The target was a bacterial dihydrofolate reductase, the enzyme that reduces dihydrofolate to tetrahydrofolate.

Target sequence: MELIVAITDNYVIGAEGDMPWHLPADLQHFKKITSDHAVAMGRRTWDSIGRPLPNRLNIVITRQTDYEANGATVVHSIEDAAQVAGEEGLFIIGGGEIYRSAINGVSLMHITRIHTTIEGDTFFPKIDETIWKRTDVLHRQADENNTHDLSFEVWARRQ

Starting design, a minibinder of 64 residues: MKDKAYILKDKILYVNLNQSEPGIIDKLVNADAKKVVIIDGDESKEYKYSGILLLFLAVEFPDQ

This is the structural model for those sequences.
């Protein structure tokens, strides 16, 4: 089980129920990394996309016992999401509450670091570097279509 | 708009899921829109223009 997230230098992942950036390079990275895997998300993220992400199993994690998500499988724990994903593997894709619940159970983090500071209301948990080490980084400069410099990072557990 | 991947009119981005063109995601990200109407065959639905919707569209369209 892995997670994927885009965060600013100040750990912002969202503002007012949305991502406060639009960066095609990160969208393409997300598509590539999550290809051939199940994706799991919280109820708020599912409500915001309005349709299942194509060509993959979509899983919604919620404590609401009567929640319905047409086109997705509804589960009530991260463990159940991993079970449903099976051998395809699972990516946790947000939001903030789901990331906080999942971070202790994931084996690998794919972090897009957006090199800016933005005011936001939803944050990714501060990465504890006594537990996690950055094993890979690829820097990408801003361009005509991508207004911020990016770093695509991979973080693995120490030991 | 059966022969076009998208049209921008009056801050509304009309996206046809059954058409594509090179660089489509760059074009959709740079559109000056407040709303998106996603057209899938005979069905359509209106959404808020948002980063999460753009994420869906990036996964939906084939790689360029």
């Amino acid at each position: 089980m892995e997670l994927i997230v885009a965060i600013t230098d100040n750990y912002v992942i969202g503002a007012e129920g949305d991502m406060p950036w639009h960066l095609p390079a990160d969208l393409q990275h997300f598509k590539k990394i999550t290809s051939d895997h199940a994706v799991a998300m919280g109820r708020r993220t599912w409500d915001s996309i309005g349709r299942p992400l194509p060509n993959r199993l979509n899983i919604v994690i919620t404590r609401q016992t009567d929640y319905e998500a047409n086109g997705a499988t509804v589960v009530h724990s991260i463990e159940d999401a991993a079970q449903v994903a099976g051998e395809e593997g699972l990516f946790i894709i947000g939001g903030g509450e789901i990331y906080r619940s999942a971070i202790n159970g994931v084996s690998l983090m794919h972090i897009t670091r957006i090199h800016t500071t933005i005011e936001g209301d939803t944050f990714f948990p501060k990465i504890d570097e006594t537990i996690w080490k950055r094993t890979d980084v690829l820097h990408r400069q801003a361009d005509e279509n991508n207004t911020h410099d990016l770093s695509f990072e991979v973080w693995a557990r120490r030991q | 708009m059966k022969d076009k991947a998208y049209i921008l009119k009056d801050k509304i981005l009309y996206v046809n899921l059954n058409q594509s063109e090179p660089g489509i995601i760059d074009k959709l990200v740079n559109a000056d829109a407040k709303k998106v109407v996603i057209i899938d065959g005979d069905e359509s639905k209106e959404y808020k223009y948002s980063g999460i919707l753009l994420l869906f569209l990036a996964v939906e369209f084939p790689d360029q």

The site on the target included a helix bearing Pro24, Leu27, Phe30 and Lys31, and another bearing Ser48 and Ile49. Loops supplied Asp18, Met19 and His22, the stretch from Gly50 to Pro54, and Asn145. The binder met this surface mainly with its second helix, joined by its first helix, its third and fourth strands and its tail.

All structures here were computed, and each effect on binding was judged from a model's assessment of the predicted interface, with nothing measured. Each variant was made from the best design so far, called the template, and compared with it.

The first mutation was Val29 to Asp, in the binder's first helix, where the valine lay against the target's His22 and Pro24. Upon this mutation, the complex was predicted to form less readily. The variant could not be placed reliably on the target. A likely reason was that a carboxylate is costly to strip of water beside a nonpolar proline ring.

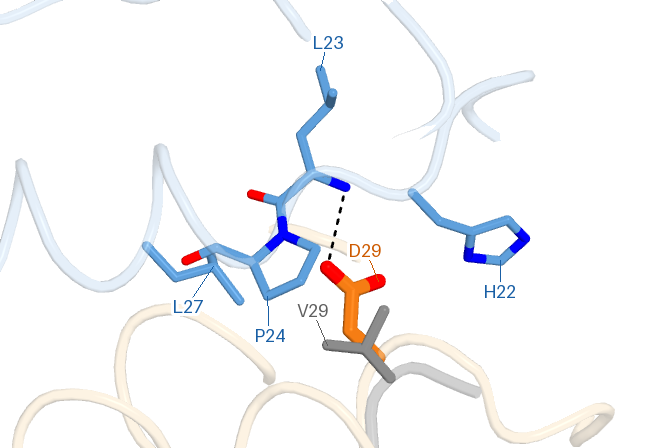
Val29 to Asp, with the old side chain in gray, the new one in orange, and the target's His22, Leu23, Pro24 and Leu27 in blue. These views use one predicted model apiece and draw its polar contacts as dashes; some don't hold up in repeat predictions, and the text doesn't count them.

Ile38 to Trp changed a residue in the binder's third strand that had no consistent contact with the target. With tryptophan in place, the binder fell far short of the template in predicted binding. No dependable complex emerged, so contacts could not explain the loss, though the bulky ring may have disturbed neighboring side chains.

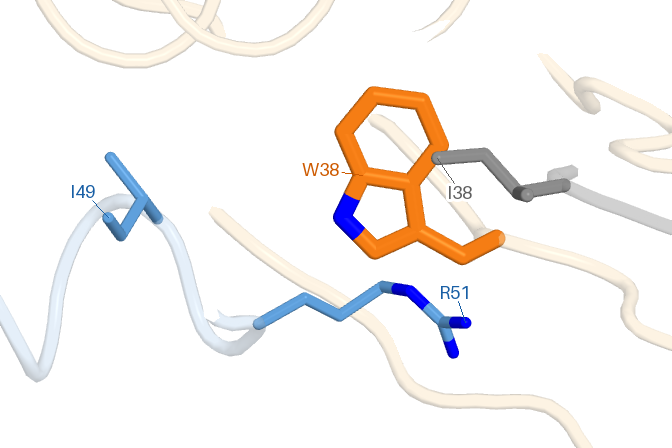
Ile38 to Trp, shown with the target's Ile49 and Arg51.

Lys48 to Glu reversed a charge on the binder's fourth strand, where the lysine only grazed the target's Glu16. Here the mutation kept predicted binding steady. The glutamate made no lasting contact, which suggested that this position lay too far out for its charge to matter. The template kept its lysine.

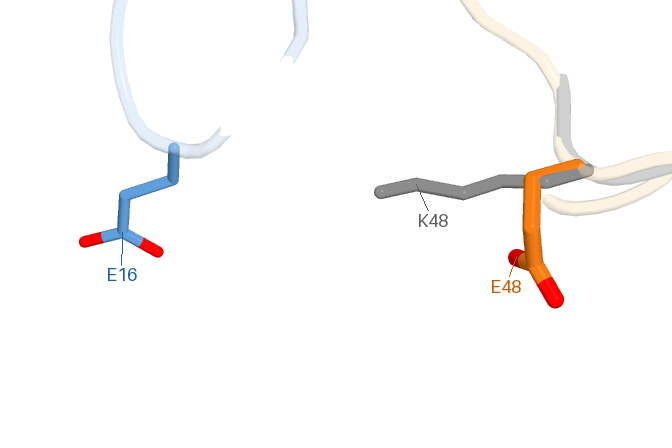
Lys48 to Glu, shown with the target's Glu16.

Ile52 to Arg altered the early part of the binder's second helix, where the isoleucine rested on the target's Ser48 and Ile49. Of the two designs, the better predicted binder was the variant, and it became the template. Arginine kept those contacts, reached the target's Met19 and made a backbone hydrogen bond with Asp18, so its length probably let it bridge helix and loop. Elsewhere, the binder's Ile38 now touched the target's Arg51, Tyr47 hydrogen-bonded to that same arginine, and Tyr49 met the target's His22. The binder's Phe56 lost contact with the target's Leu53.

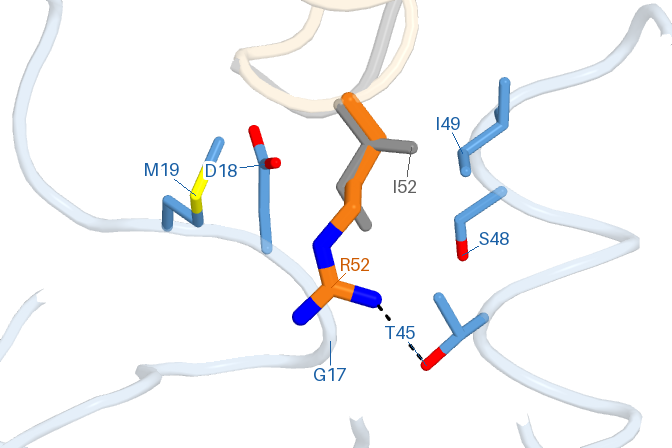
Ile52 to Arg, among the target's Asp18, Met19, Ser48 and Ile49.

Leu54 to Phe enlarged a residue of the binder's second helix that leaned on the target's His22. With this mutation applied, binding was predicted to be maintained. The ring kept His22 and reached the target's Leu27, while the binder's Leu55 and Val59 picked up the target's Ile49 and Arg56, respectively. The hydrogen bond from the binder's Tyr47 was lost, perhaps offsetting these gains. Leucine stayed in the template.

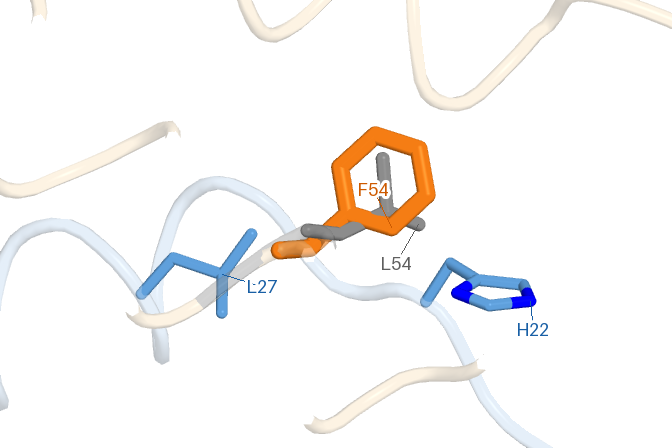
Leu54 to Phe, beside the target's His22 and Leu27.

Leu54 to His put a different ring at the same contact with the target's His22. Upon this change, the modelled complex formed far less readily, and its geometry was uncertain. Since phenylalanine had been tolerated, size was an unlikely cause. The position more probably needed a hydrophobic side chain, and histidine was too polar.

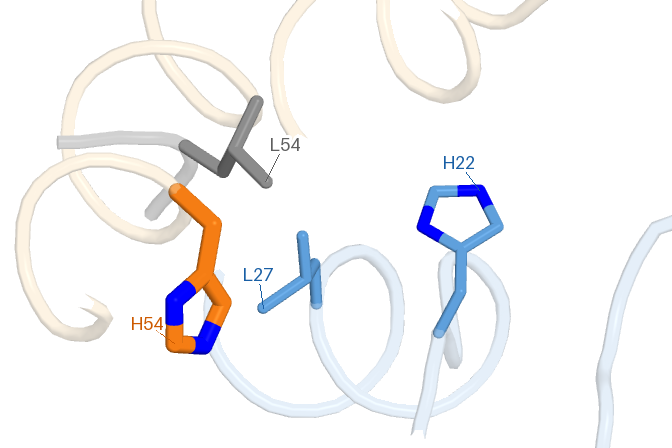
Leu54 to His, beside the target's His22 and Leu27.

Glu60 to Val removed a charge at the end of the binder's second helix, where the glutamate just brushed the target's Pro54. With valine in place, the binder matched the template in the prediction. Valine settled against Pro54, and the binder's Phe56 gained the target's Pro52 and Leu53, but the added packing apparently brought little net benefit. The mutation was not kept.

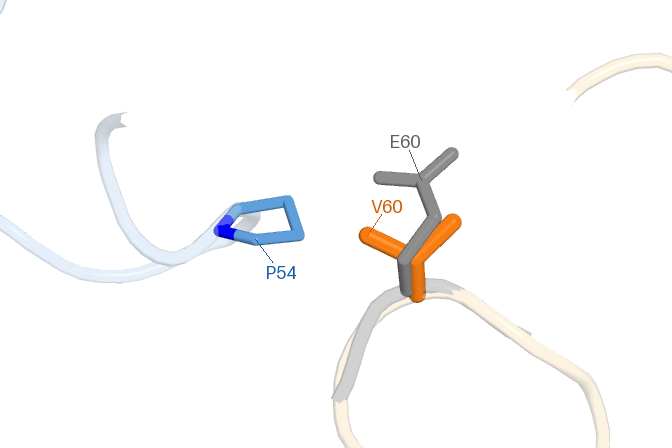
Glu60 to Val, next to the target's Pro54.

Leu55 to Tyr changed the middle of the binder's second helix, where the leucine nestled against the target's Leu27 and Phe30. Here the mutation sharply lowered predicted binding, leaving no trustworthy arrangement of the two proteins. Tyrosine was probably too long and rigid for this spot, and it would have brought a hydroxyl into nonpolar surroundings.

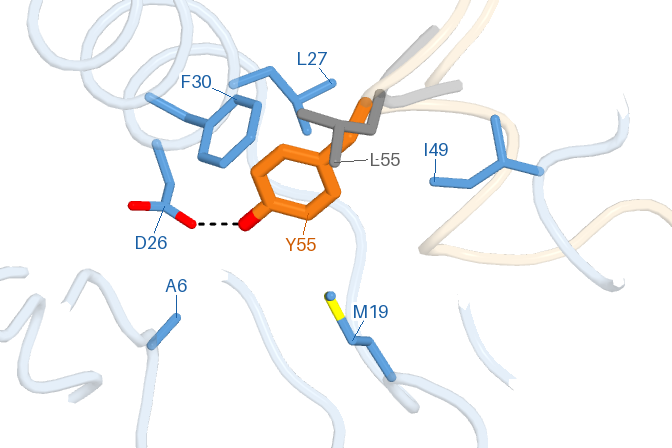
Leu55 to Tyr, among the target's Met19, Leu27, Phe30 and Ile49.

Glu60 to Ile again replaced the binder's glutamate at its glancing contact with the target's Pro54. Of the two, the template was predicted to bind better. Isoleucine did lie against Pro54, and the binder's Phe56 gained the target's Leu53, but the target's Arg51 lost both its packing with Ile38 and its hydrogen bond with Tyr47. Those losses may have outweighed the gains, although the contacts did not reveal why isoleucine brought them about when valine had not.

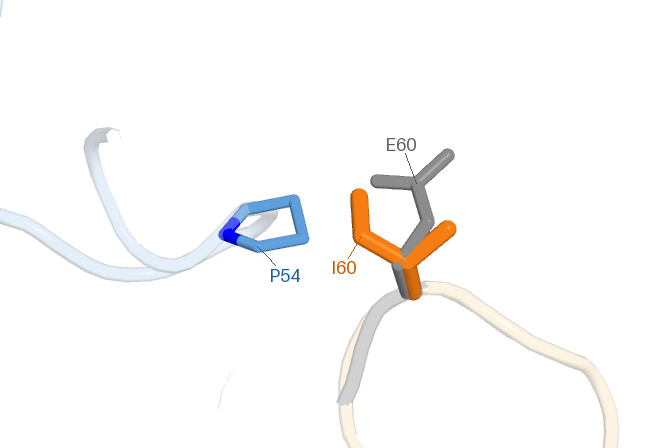
Glu60 to Ile, next to the target's Pro54.

Tyr49 to Ala shortened a binder loop residue that lay against the target's His22. With alanine there, binding was expected to be greatly reduced, and the binder found no well-defined position. A methyl group cannot cover a histidine as an aromatic ring can, and the tyrosine may also have braced the loop leading into the second helix.

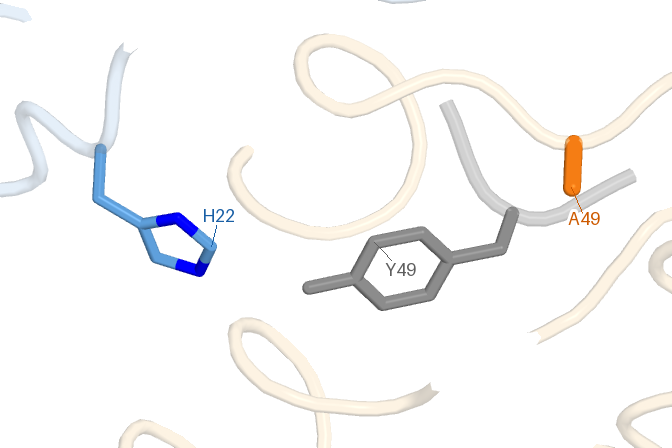
Tyr49 to Ala, shown with the target's His22.

Ala58 to Arg lengthened a residue of the binder's second helix that touched the target's Leu27 and shared a backbone hydrogen bond with Lys31. Upon this mutation, the complex was predicted to form far less readily. No reliable contacts could be assigned. The helix probably passed too close to the target to admit arginine, whose charge would also have approached that of Lys31.

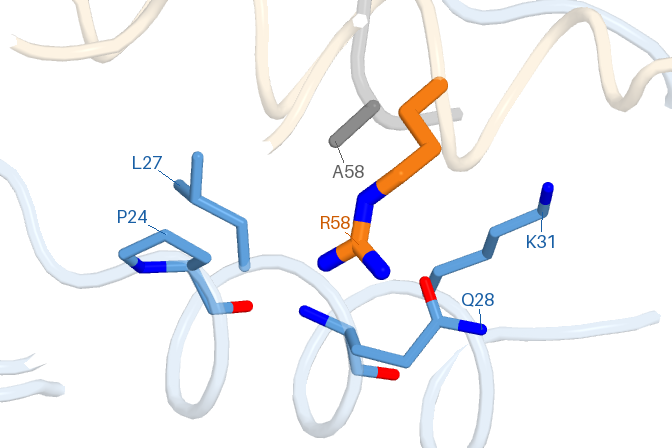
Ala58 to Arg, overlaid on the template's pose, with the target's Pro24, Leu27, Gln28 and Lys31.

Leu55 to Glu introduced a charge where the binder's leucine met the target's Leu27 and Phe30. With glutamate in place, the binder was computed to underperform the template by a wide margin, and its placement became unclear. Neither target side chain could compensate a buried carboxylate, which likely explained the result.

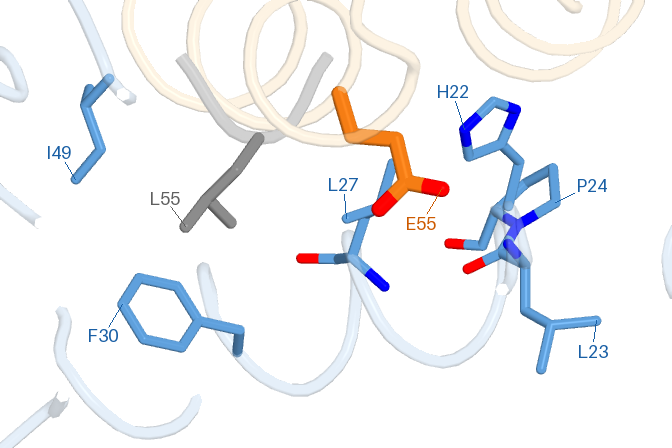
Leu55 to Glu, overlaid on the template's pose, with the target's His22, Leu27, Phe30 and Ile49.

Ile38 to Trp was then repeated on the template carrying Arg52, in which the binder's isoleucine touched the target's Arg51. Here the mutation lowered predicted binding steeply, again without a settled complex. The same outcome on both templates suggested that this strand position had no room for tryptophan, whether or not the isoleucine was in steady contact with the target.

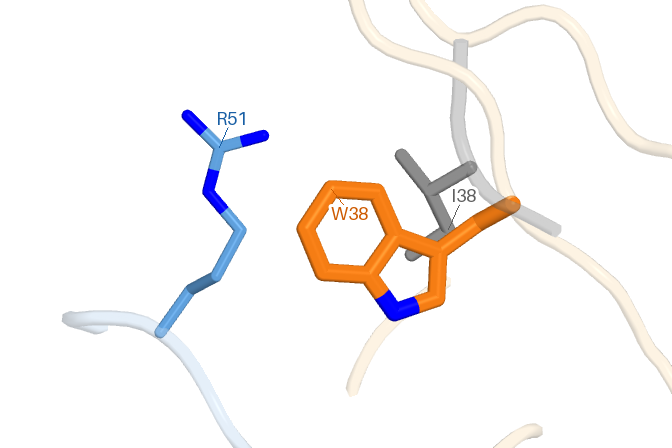
Ile38 to Trp, shown with the target's Arg51.

Leu55 to Pro was another change at the binder's contact with the target's Leu27 and Phe30. Between template and variant, the better predicted binder was the template, by far. The variant had no convincing docked structure. Proline lacks the backbone amide hydrogen that a helix uses, so it probably distorted the second helix as well as removing the leucine's packing.

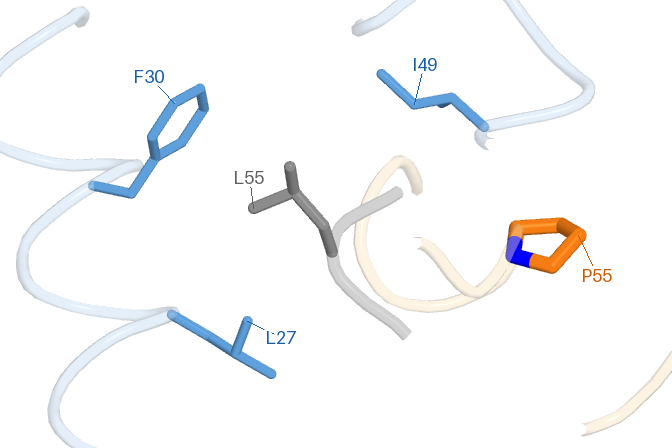
Leu55 to Pro, overlaid on the template's pose, with the target's Leu27, Phe30 and Ile49.

Tyr47 to Asp replaced a ring on the binder's fourth strand that covered the target's Gly50 and Arg51 and hydrogen-bonded to the latter. With this mutation applied, modelled binding was much reduced, and the binding mode was left unresolved. Aspartate can pair with arginine in principle, but here it presumably lacked the reach and flat surface of tyrosine.

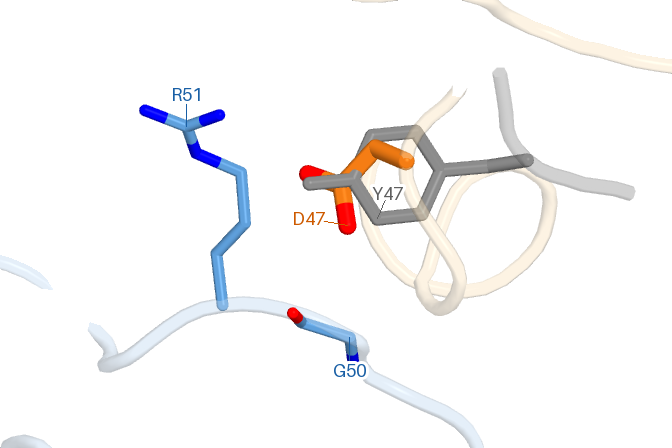
Tyr47 to Asp, overlaid on the template's pose, with the target's Gly50 and Arg51.

Val59 to Asp changed a residue of the binder's second helix that sat among the target's Phe30, Leu53 and Pro54, with a backbone hydrogen bond to Lys31. Upon this mutation, the computed complex formed much less readily and had no dependable structure. The two side chains are similar in size, so the likely cause was a charge entering a hydrophobic patch.

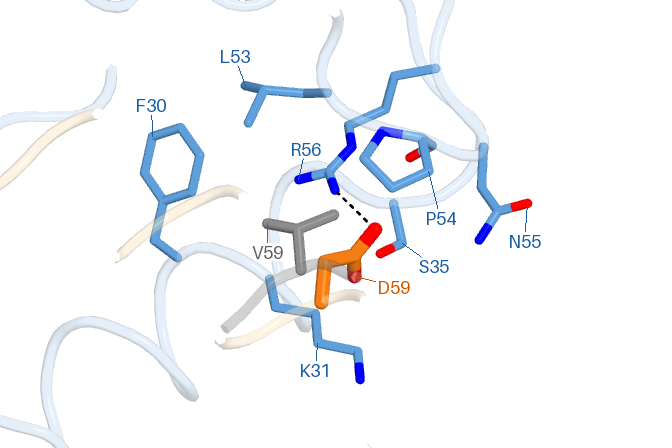
Val59 to Asp, among the target's Phe30, Lys31, Leu53, Pro54 and Arg56.

Glu60 to Tyr put an aromatic ring where the binder's glutamate skimmed the target's Pro54. With tyrosine in place, the binder far outperformed the template in predicted binding, and Tyr60 was carried forward alongside Arg52. The tyrosine lay against Pro54, and the binder's Phe56 gained the target's Pro52. Valine and isoleucine had also reached Pro54 without benefit, so contact alone was not enough. Aromatic faces pair well with proline rings, which may have made the difference.

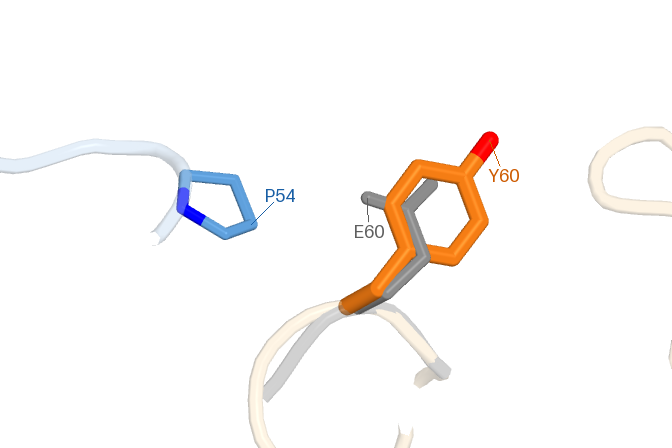
Glu60 to Tyr, next to the target's Pro54.

Val29 to His returned to the binder's first helix and its contact with the target's His22 and Pro24. Here the mutation lowered predicted binding, and valine was retained. Histidine kept those contacts and even added the target's Leu27, so touching more residues was no guarantee of improvement. Together with the aspartate result, this suggested a preference for a compact nonpolar side chain.

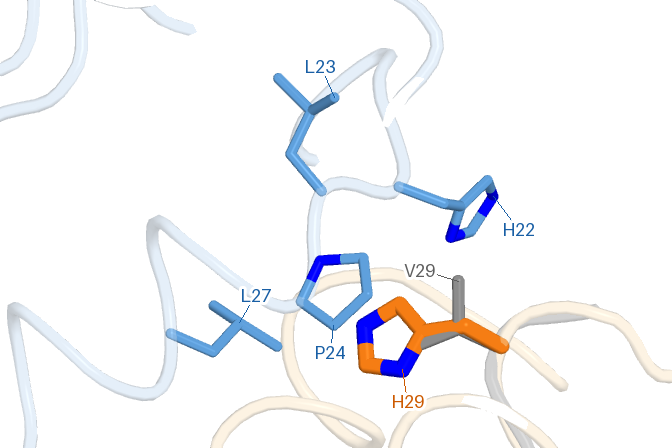
Val29 to His, among the target's His22, Leu23, Pro24 and Leu27.

Arg52 to Tyr replaced the binder's arginine, which lay along the target's Met19, Ser48 and Ile49 and made a backbone hydrogen bond with Asp18. Of the two, the variant was the better predicted binder, and it became the template. Tyrosine kept the packing and traded the hydrogen bond for close contact with Asp18. Since both arginine and tyrosine improved on isoleucine, reach probably mattered more than positive charge, and the stiffer ring may have lost less freedom on binding.

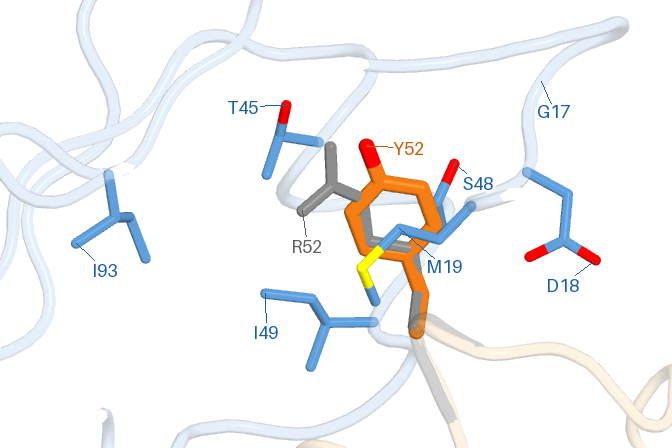
Arg52 to Tyr, among the target's Asp18, Met19, Ser48 and Ile49.

The best design overall differed from the start by Ile52 to Tyr and Glu60 to Tyr. It was predicted to bind far better than the starting design, and its interface was modelled with confidence.

Final sequence: MKDKAYILKDKILYVNLNQSEPGIIDKLVNADAKKVVIIDGDESKEYKYSGYLLLFLAVYFPDQ

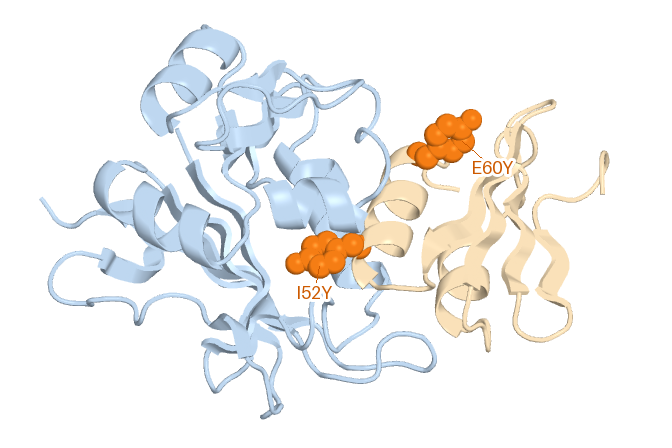
The whole final complex, with the target in pale blue, the binder in pale orange, and the side chains that differ from the start as orange spheres.

For this target, the predictions favored a binder helix with a hydrophobic center and a tyrosine near each end. The binder's Tyr52 spanned from the target's Asp18 and Met19 to Ser48 and Ile49, while Tyr60 covered the target's Pro54. Between them, the binder did best with leucine at 55 against the target's Leu27 and Phe30, a small alanine at 58, and nonpolar valine at 59. Either leucine or phenylalanine served at 54. The binder's Phe56 and its salt bridges, from Asp40 to the target's Arg51 and from Asp63 to the target's Lys31, were present in the final model but were never varied.

Around that helix, the predictions favored keeping the binder's Tyr47 and Ile38 against the target's Arg51, and its Tyr49 and Val29 against the target's His22. They argued against charged or polar side chains at binder positions 29, 54, 55 and 59, much larger ones at 38 and 58, proline in the middle of the helix, isoleucine at 60, and removal of the rings at 47 and 49.